Student: The target is DESAMIL20_827, a nucleoid-associated protein from Desulfurella, possibly just one domain of it. Its sequence is: MTKGFGGFDMNSLMSQAKKMQKEIERIQQEAAKEITQVSVGGGMITVSANGDGEVVEIKISKELLSDDVEMLEDLLLSGVNEAIRKAKEKVKEKMSALTGGISIPGL

The binder is a nanobody, numbered sequentially along its chain, and starts as: DVQLQESGGGLVQAGGSLRLSCAASGSLSSFKSVGWWRQAPGKEREFVARIKKDGIRVLADSVKGRFTISIDSAENTLALQMNRLKPEDTAVYYCFALGTREYWGQGTQVTVSS

Structure prediction before any mutation:
């Protein structure tokens, strides 16, 4: 006899949780393949990040390399942070759609 | 978000002067860097001048000695005084502010005729 009281069933809850967990893992694997690219410095720097939050490409216009190193560094910081933030927000949006906004323990 | 609006562009003969202004909705002194970039037709946008948060001014080699950059804290405006203008200075000039994000104005056209 595995049935819970009041219509509550632990085995059903665990099955739903495991199905949700597998779907979350699938979304995360798909998100790791998705590239988010941003531009800073008027297009002179582009930064690409994936859904795991890894920066996978940085392109810098040669014009920036001949001048102000501090400006290059500041623009890179802006671009890297923006690329990562946007890439992670895409994953968060997919997770929110899957869970209906409900937080899942262990995630 | 910070809004930037340029003014002061126009047509001028070579050797002439123009003063560009950029009004900001937020305090200009709070940014890591504020300045000017320009883009000529068919070219990439290029750096012109900036003021860093510590007050140090940096100008591109092509405009040193001819352009002066300043902030009017009372009016919260960034200015670019352009003297001894040359036809190669013809471009759209953009106001730029860098904080946690970068902000750009819409651009103002400067045309220098020979």
């Amino acid at each position: 006899m595995t049935k819970g009281f009041g219509g509550f069933d632990m085995n059903s809850l665990m099955s739903q949780a495991k199905k949700m967990q597998k779907e979350i893992e699938r979304i995360q694997q798909e998100a790791a393949k998705e590239i988010t690219q941003v531009s800073v410095g008027g297009g002179m720097i582009t930064v690409s990040a994936n859904g795991d939050g890894e920066v996978v490409e940085i392109k810098i216009s040669k014009e920036l390399l001949s001048d102000d190193v501090e400006m290059l560094e500041d623009l890179l910081l802006s671009g890297v942070n923006e690329a990562i933030r946007k890439a992670k927000e895409k994953v968060k949006e997919k997770m929110s759609a899957l869970t209906g906004g409900i937080s899942i323990p262990g995630l | 978000d910070v809004q930037l609006q340029e003014s002061g562009g126009g047509l001028v003969q070579a050797g002439g002067s123009l003063r560009l202004s950029c009004a900001a909705s937020g305090s200009l002194s709070s940014f890591k860097s504020v300045g000017w970039w320009r883009q000529a037709p068919g070219k990439e946008r290029e750096f012109v001048a900036r003021i860093k948060k510590d007050g140090i001014r940096v100008l591109a080699d092509s405009v040193k000695g001819r352009f002066t950059i300043s902030i009017d804290s009372a009016e919260n405006t960034l200015a670019l005084q352009m003297n001894r203008l040359k036809p190669e200075d013809t471009a759209v000039y953009y106001c730029f502010a860098l904080g946690t994000r970068e902000y750009w104005g819409q651009g103002t056209q400067v045309t220098v005729s020979s």

What is the site like?

Tutor: It combines an acidic stretch, Asp68, Glu70 and Asp74, with hydrophobic Met44, Met71 and Leu75. Val40, Gly41 and Gly42 form one edge, and Ser78 and Arg85 lie along a helix. The structures and binding effects here are plausible, but all are computed, not measured. Each mutant is compared with the parent, the best design so far.

Student: The binder's Arg50, in CDR2, forms a salt bridge with target Asp68 and rests on Met71. In CDR3, Leu98 lies against target Asp74 and Leu75, and Arg101 is near target Arg85. Is a mutant with Arg50 to Ile, Leu98 to Asn and Arg101 to Glu predicted to bind worse?

Tutor: Yes, worse, with no reliable pose. Glutamate should suit Arg85, but losing a salt bridge and a hydrophobic contact may outweigh that.

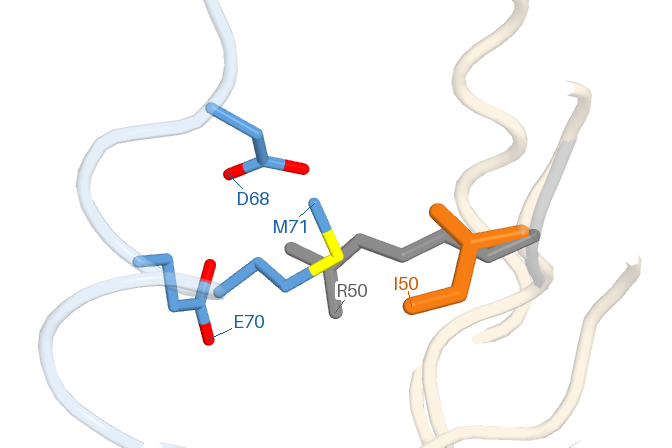
Arg50 to Ile, overlaid on the parent's pose near Asp68, Glu70 and Met71, with the old side chain gray, the new orange and target residues blue. Only one of the repeated predictions is pictured each time, with dashes for its possible hydrogen bonds; the text counts only contacts that most of the models share.

Student: Binder Lys52 pairs with target Glu70, while Glu102 touches Val40 and hydrogen-bonds to the Gly41 backbone. What do Arg50 to Lys, Lys52 to Ala and Glu102 to Tyr do to predicted affinity?

Tutor: They lower it. The placement is uncertain, but disturbing contacts at both ends of the site could explain it.

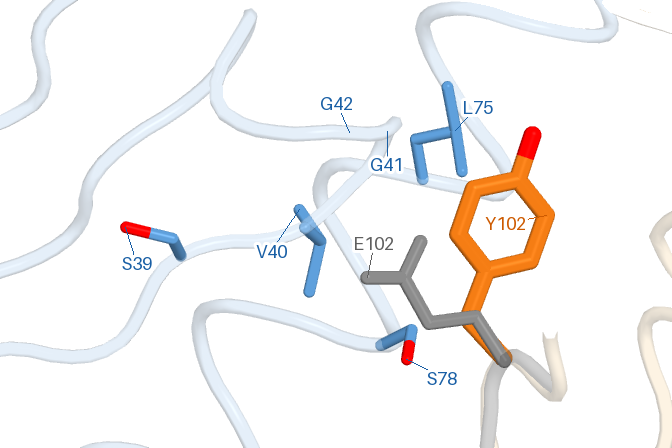
Glu102 to Tyr, overlaid on the parent's pose near Val40, Gly41 and Gly42.

Student: What's the computed outcome of Arg50 to Gly, Leu98 to Met and Arg101 to Gln?

Tutor: A reduction in binding, without a trustworthy pose. Glycine has no side chain to reach Asp68 or Met71, which may contribute.

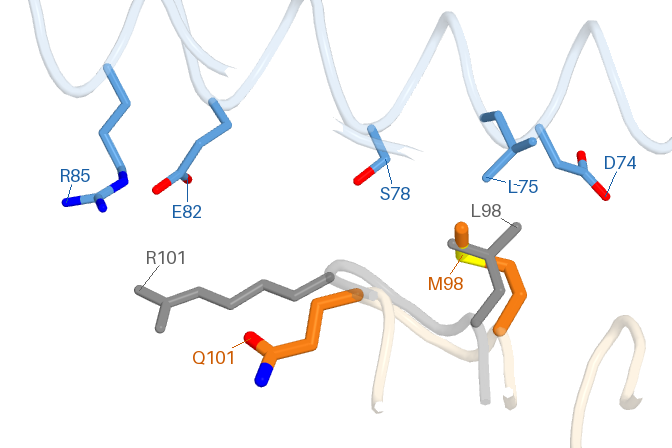
Leu98 to Met and Arg101 to Gln, near Asp74, Leu75 and Arg85.

Student: Do Arg50 to Ser, Lys52 to Met and Leu98 to Val leave predicted binding better or worse?

Tutor: Neither; it looks about equal, though the pose is doubtful. The charges facing Asp68 and Glu70 are gone, so those salt bridges may be dispensable.

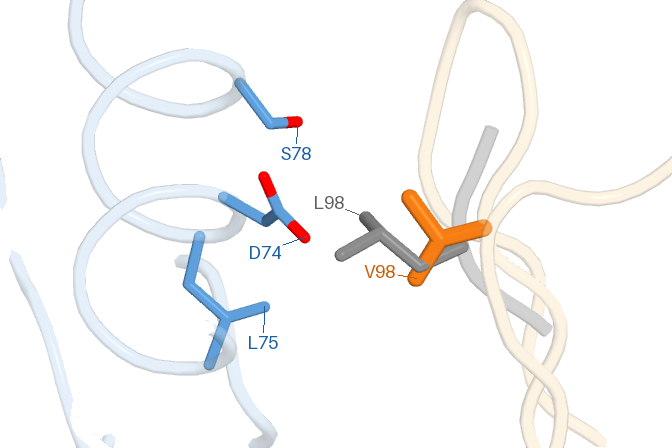
Leu98 to Val, overlaid on the parent's pose near Asp74, Leu75 and Ser78.

Student: Binder Arg57 has no lasting target contact, and Thr100 grazes target Ser78. Do Arg57 to Lys, Thr100 to Arg and Glu102 to Leu strengthen or weaken the modelled complex?

Tutor: They weaken it, and its geometry is unclear. Leucine's side chain cannot hydrogen-bond to Gly41, one possible cost.

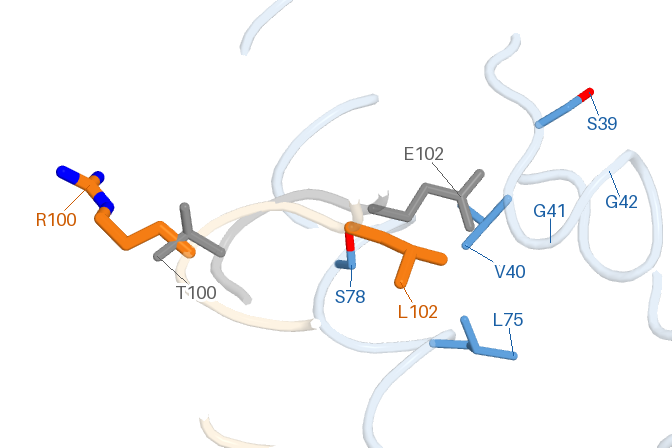
Glu102 to Leu and Thr100 to Arg, near Val40, Gly41 and Ser78.

Student: Can Arg50 to Tyr, Leu98 to Phe and Arg101 to Lys be expected to benefit binding?

Tutor: No, they are predicted to be detrimental. Phenylalanine might crowd the helix at Leu75, but there is no dependable pose to check.

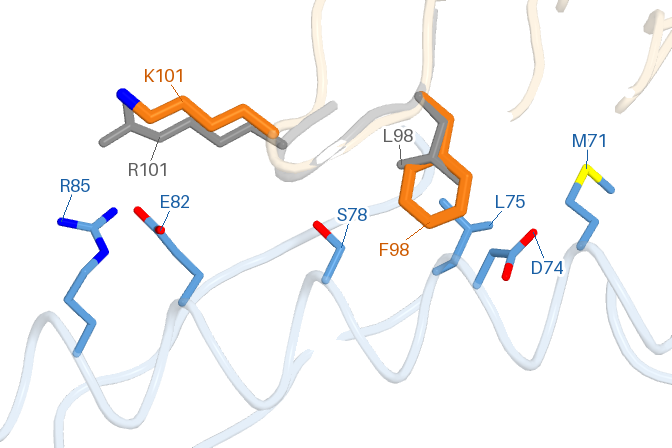
Leu98 to Phe and Arg101 to Lys, overlaid on the parent's pose near Asp74, Leu75 and Arg85.

Student: Is the nanobody predicted to bind worse after Arg50 to Lys, Thr100 to Tyr and Glu102 to Lys?

Tutor: Yes, and its placement is unresolved. Another mutant replacing Glu102 fares poorly, which hints that its contact with the target backbone matters.

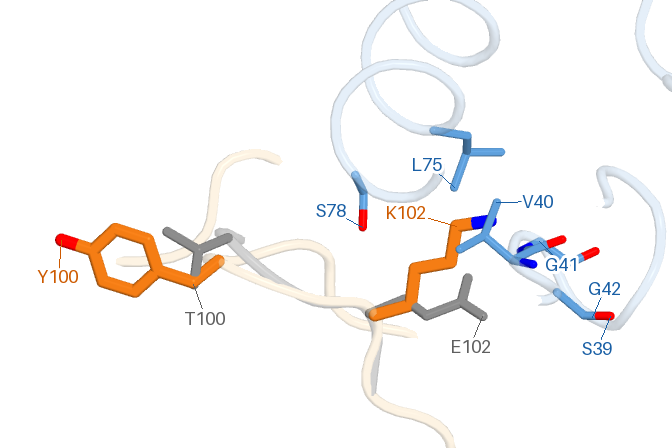
Glu102 to Lys and Thr100 to Tyr, overlaid on the parent's pose near Val40, Gly41 and Ser78.

Student: Tell me what Arg50 to Lys, Leu98 to Gln and Arg101 to Lys do to computed affinity.

Tutor: They lower it, with no convincing pose. The charges are preserved, so a polar glutamine facing Leu75 is a reasonable suspect.

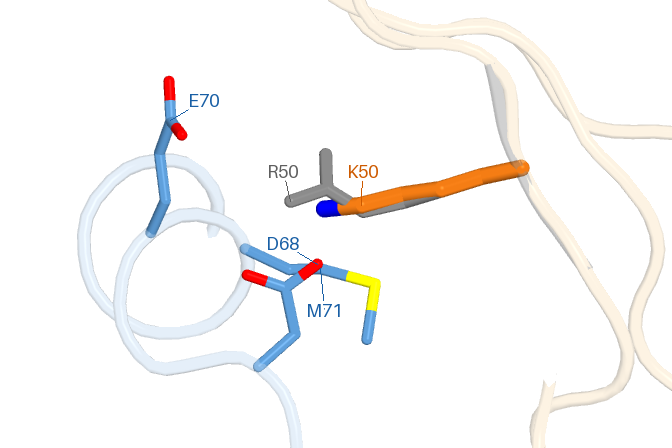
Arg50 to Lys, overlaid on the parent's pose near Asp68, Glu70 and Met71.

Student: Binder Val58 just brushes target Asp68. What's the predicted outcome of Arg50 to Ile, Val58 to Thr and Arg101 to Trp?

Tutor: No meaningful shift, and the pose is uncertain. Removing repulsion from Arg85 might offset losses elsewhere. The earlier Ile50 mutant does worse, so the accompanying changes evidently matter.

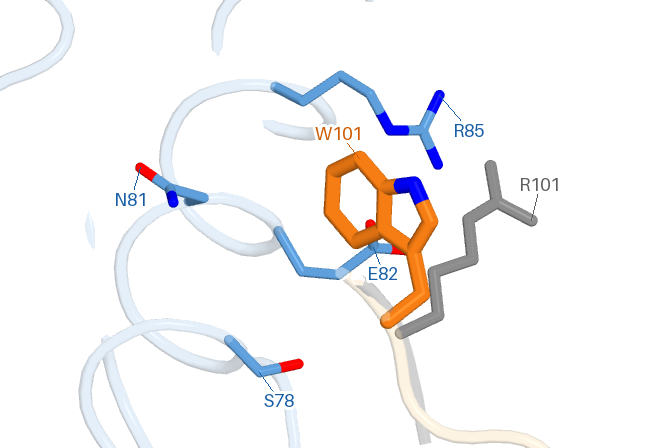
Arg101 to Trp, near Ser78, Glu82 and Arg85.

Student: Binder Lys53 has no stable contact, while its neighbor Lys52 pairs with Glu70. Do Lys52 to Ala, Lys53 to Arg and Thr100 to Pro leave modelled binding better or worse?

Tutor: Better, and this becomes the parent. Arg53 forms salt bridges with target Glu70 and Asp74, and Arg50 now reaches Glu70 too. Ala52 only grazes Glu70, and Pro100 grazes Ser78. Positive charge seems better placed against the acidic helix, though no change is tested alone.

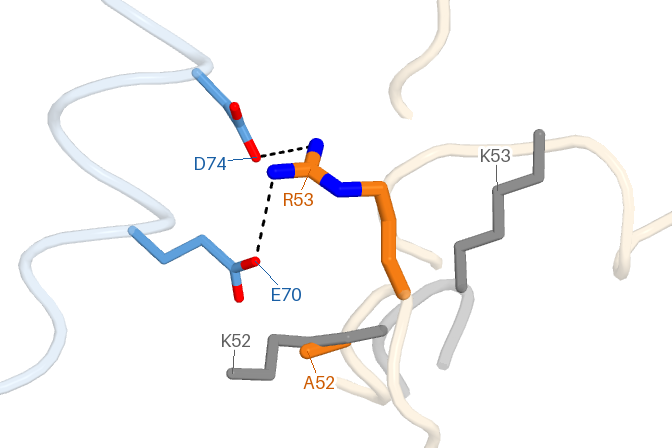
Lys53 to Arg and Lys52 to Ala, near Glu70 and Asp74.

Student: From there, do Arg50 to Tyr, Arg53 to Ile and Pro100 to Tyr strengthen or weaken the predicted complex?

Tutor: They weaken it, leaving no clear pose. Removing both arginines probably leaves the acidic stretch short of partners. The parent stays.

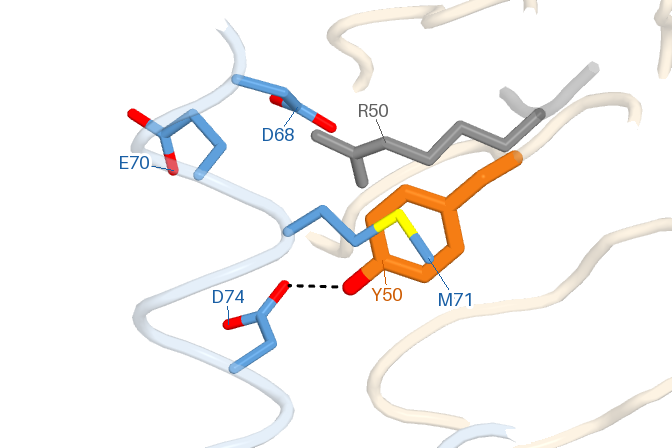
Arg50 to Tyr, near Asp68, Glu70, Met71 and Asp74.

Student: Binder Phe31, in CDR1, makes no consistent contact. Are Phe31 to Tyr, Ala52 to Lys and Pro100 to Leu expected to help binding?

Tutor: No, they look inconsequential, so the parent stays. Tyr31 remains unengaged, and Leu100 brushes target Leu77 and Ser78. Lys52 pairs with Glu70 and binder Lys32 with Asp74, but Arg50 loses its bridge to Glu70 and Arg53 its bridges to both. The acids seem simply to swap partners.

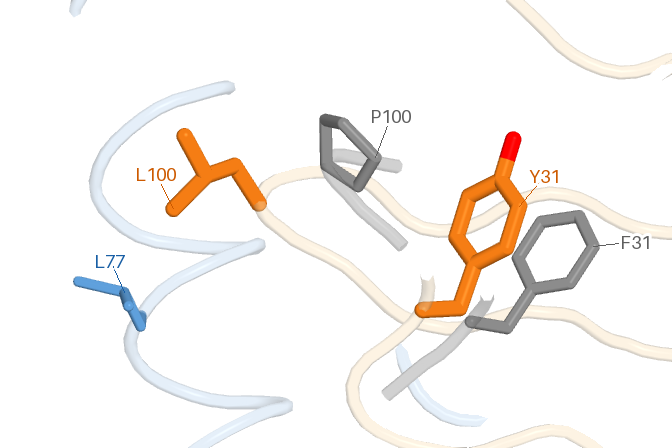
Pro100 to Leu and Phe31 to Tyr, with target Leu77.

Student: Arg50 still bridges Asp68 and Glu70 and rests on Met71. Binder Asp54 sits near the like-charged Glu70, and Ile56 has no firm contact. Is predicted binding worse after Arg50 to Phe, Asp54 to Lys and Ile56 to Thr?

Tutor: No, it is far better, giving a new parent with a shifted pose. Phe50 lies against Met71 and Asp74, Lys54 and Ala52 contact Glu70, and Thr56 touches Asp68 and hydrogen-bonds to Glu70. In the framework, Trp37 gains a hydrogen bond to the Gly41 backbone and Phe47 reaches Met44. Arg53 gives up its Glu70 bridge but keeps Asp74.

Covering methionine with a ring while relieving charge repulsion probably helps. Both Tyr50 mutants do worse, however, so an aromatic ring alone is no guarantee.

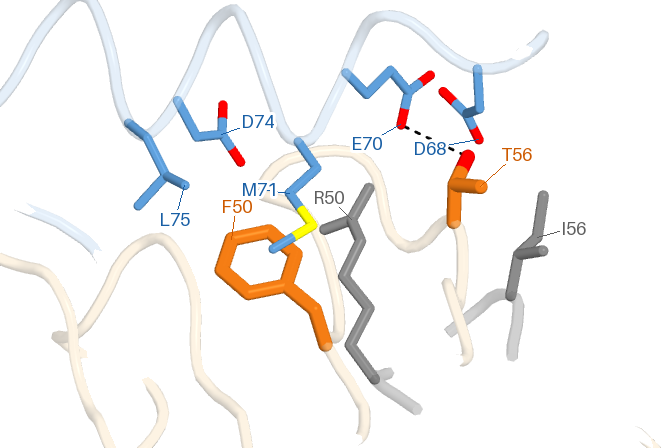
Arg50 to Phe and Ile56 to Thr, near Asp68, Glu70, Met71 and Asp74.

Student: What do the reversions Phe50 to Arg, Ala52 to Lys and Lys54 to Asp do to predicted affinity?

Tutor: They lower it sharply, and the pose becomes unreliable. The ring on Met71 is gone and an acid returns to the position facing Glu70. Thr56 remains, so it apparently cannot sustain the gain.

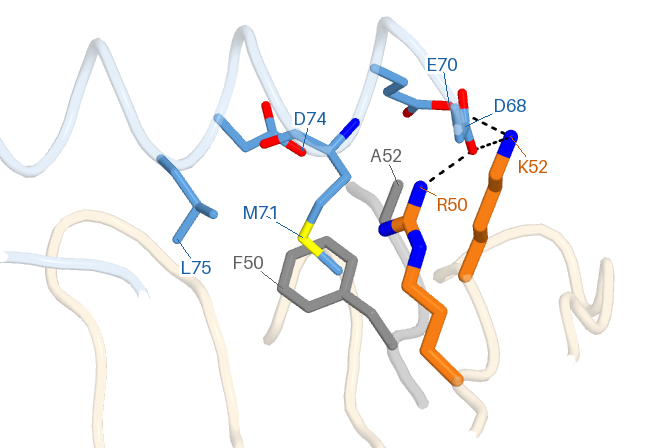
Phe50 to Arg and Ala52 to Lys, near Glu70, Met71 and Asp74.

Student: Ala52 sits against Glu70, and Glu102 still holds Val40 and Gly41. What's the computed outcome of Ala52 to Lys with Glu102 to Met?

Tutor: A large reduction in binding, with no settled pose. Lysine is tolerated at 52 in the earlier arrangement but may not fit the shifted one. Losing Glu102 could equally be responsible.

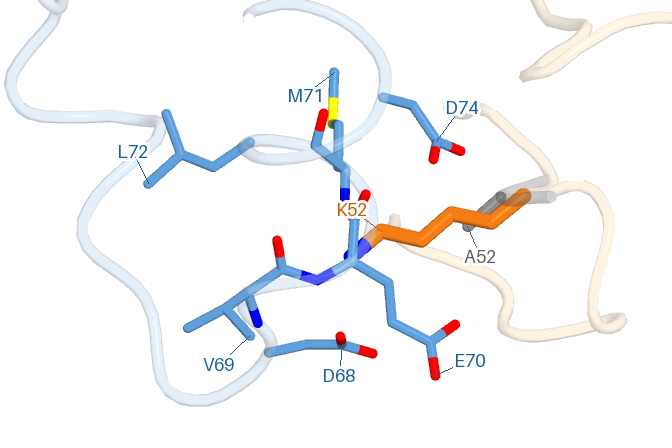
Ala52 to Lys, overlaid on the parent's pose near Asp68, Glu70 and Met71.

Student: Binder Arg53 holds Asp74 through a salt bridge and a backbone hydrogen bond. Gly55 skims Glu70, and Phe96 lies against target Gly41 and Leu75. Do Arg53 to Val, Gly55 to Tyr and Phe96 to Ser leave predicted binding better or worse?

Tutor: Far worse, and the placement is doubtful. Losing a charge pair and an aromatic contact is likely costly, and replacing glycine may strain the loop.

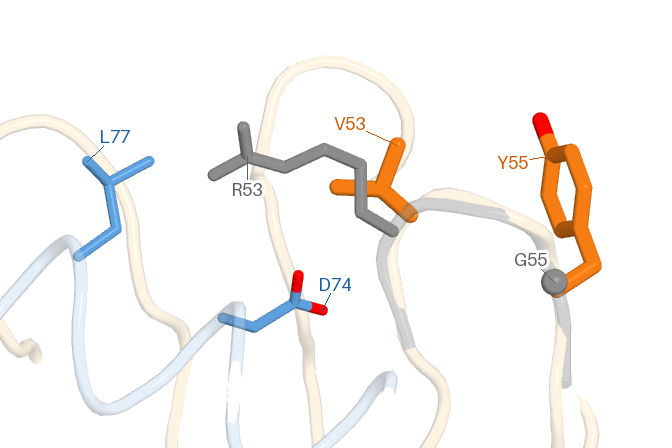
Gly55 to Tyr and Arg53 to Val, overlaid on the parent's pose near Asp74 and Leu77.

Student: Do Phe50 to Arg, Ala52 to Lys and Arg53 to Lys strengthen or weaken the modelled complex?

Tutor: They weaken it greatly, with no credible pose, even though Lys54 stays. Extra positive charge seems a poor substitute for close fit around Met71 and Glu70.

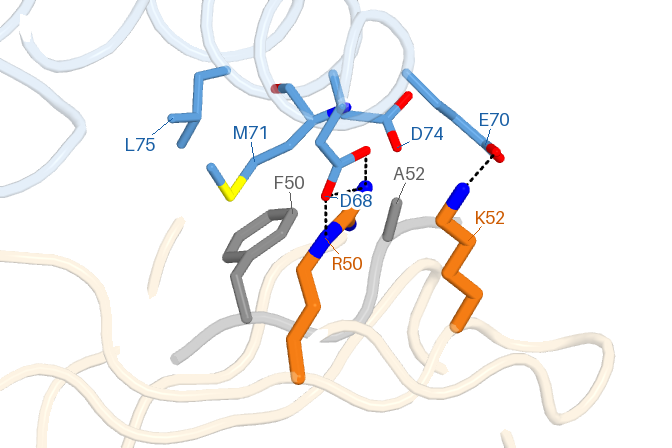
Phe50 to Arg and Ala52 to Lys, near Asp68, Glu70 and Met71.

Student: Neither Phe31 nor the binder's Gly99 contacts the target consistently. Can Phe31 to Gln and Gly99 to Asp be expected to benefit binding?

Tutor: Yes, they are predicted to be beneficial, and both are kept. Neither new residue makes a lasting contact, so the explanation is unclear. Thr56 adds packing and a backbone hydrogen bond to Glu70, and Pro100 gains a backbone hydrogen bond to Ser78, perhaps because the loops settle differently.

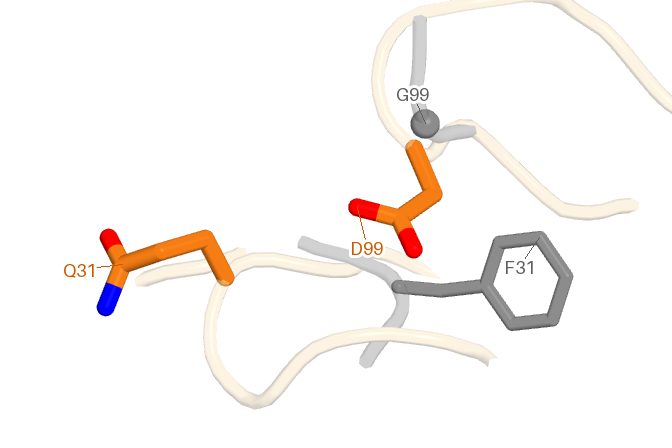
Phe31 to Gln and Gly99 to Asp, with the parent overlaid on the new pose and no target residue close enough to draw.

Student: Which design is best overall?

Tutor: That one, with Gln31, Phe50, Ala52, Arg53, Lys54, Thr56, Asp99 and Pro100. It is predicted to bind far better than the start, with moderate confidence in the interface. Its sequence is: DVQLQESGGGLVQAGGSLRLSCAASGSLSSQKSVGWWRQAPGKEREFVAFIARKGTRVLADSVKGRFTISIDSAENTLALQMNRLKPEDTAVYYCFALDPREYWGQGTQVTVSS

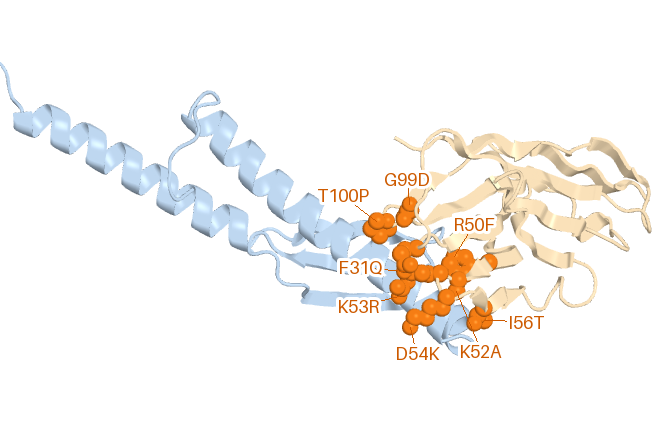
The final complex, with the target pale blue, the binder pale orange and side chains that differ from the start as orange spheres.

Student: So what does this target want from a binder?

Tutor: The predictions favor hydrophobic cover for its Met44, Met71 and Leu75, supplied by the binder's Trp37, Phe47, Phe50, Val58, Phe96 and Leu98. They favor well-placed partners for its acids: Arg53 and Ser33 at Asp74, and small Ala52, positive Lys54 and hydrogen-bonding Thr56 around Glu70. At the edges, Trp37 and Glu102 hydrogen-bond to the Gly41 backbone, and the backbone of Pro100 to Ser78.

They disfavor mutants that put an acid back at 54, restore long positive side chains at 50 and 52 together, make 96 or 98 polar, or replace Arg53 or Glu102. Since changes always come in groups, these are preferences for combinations, and each residue's share remains an inference.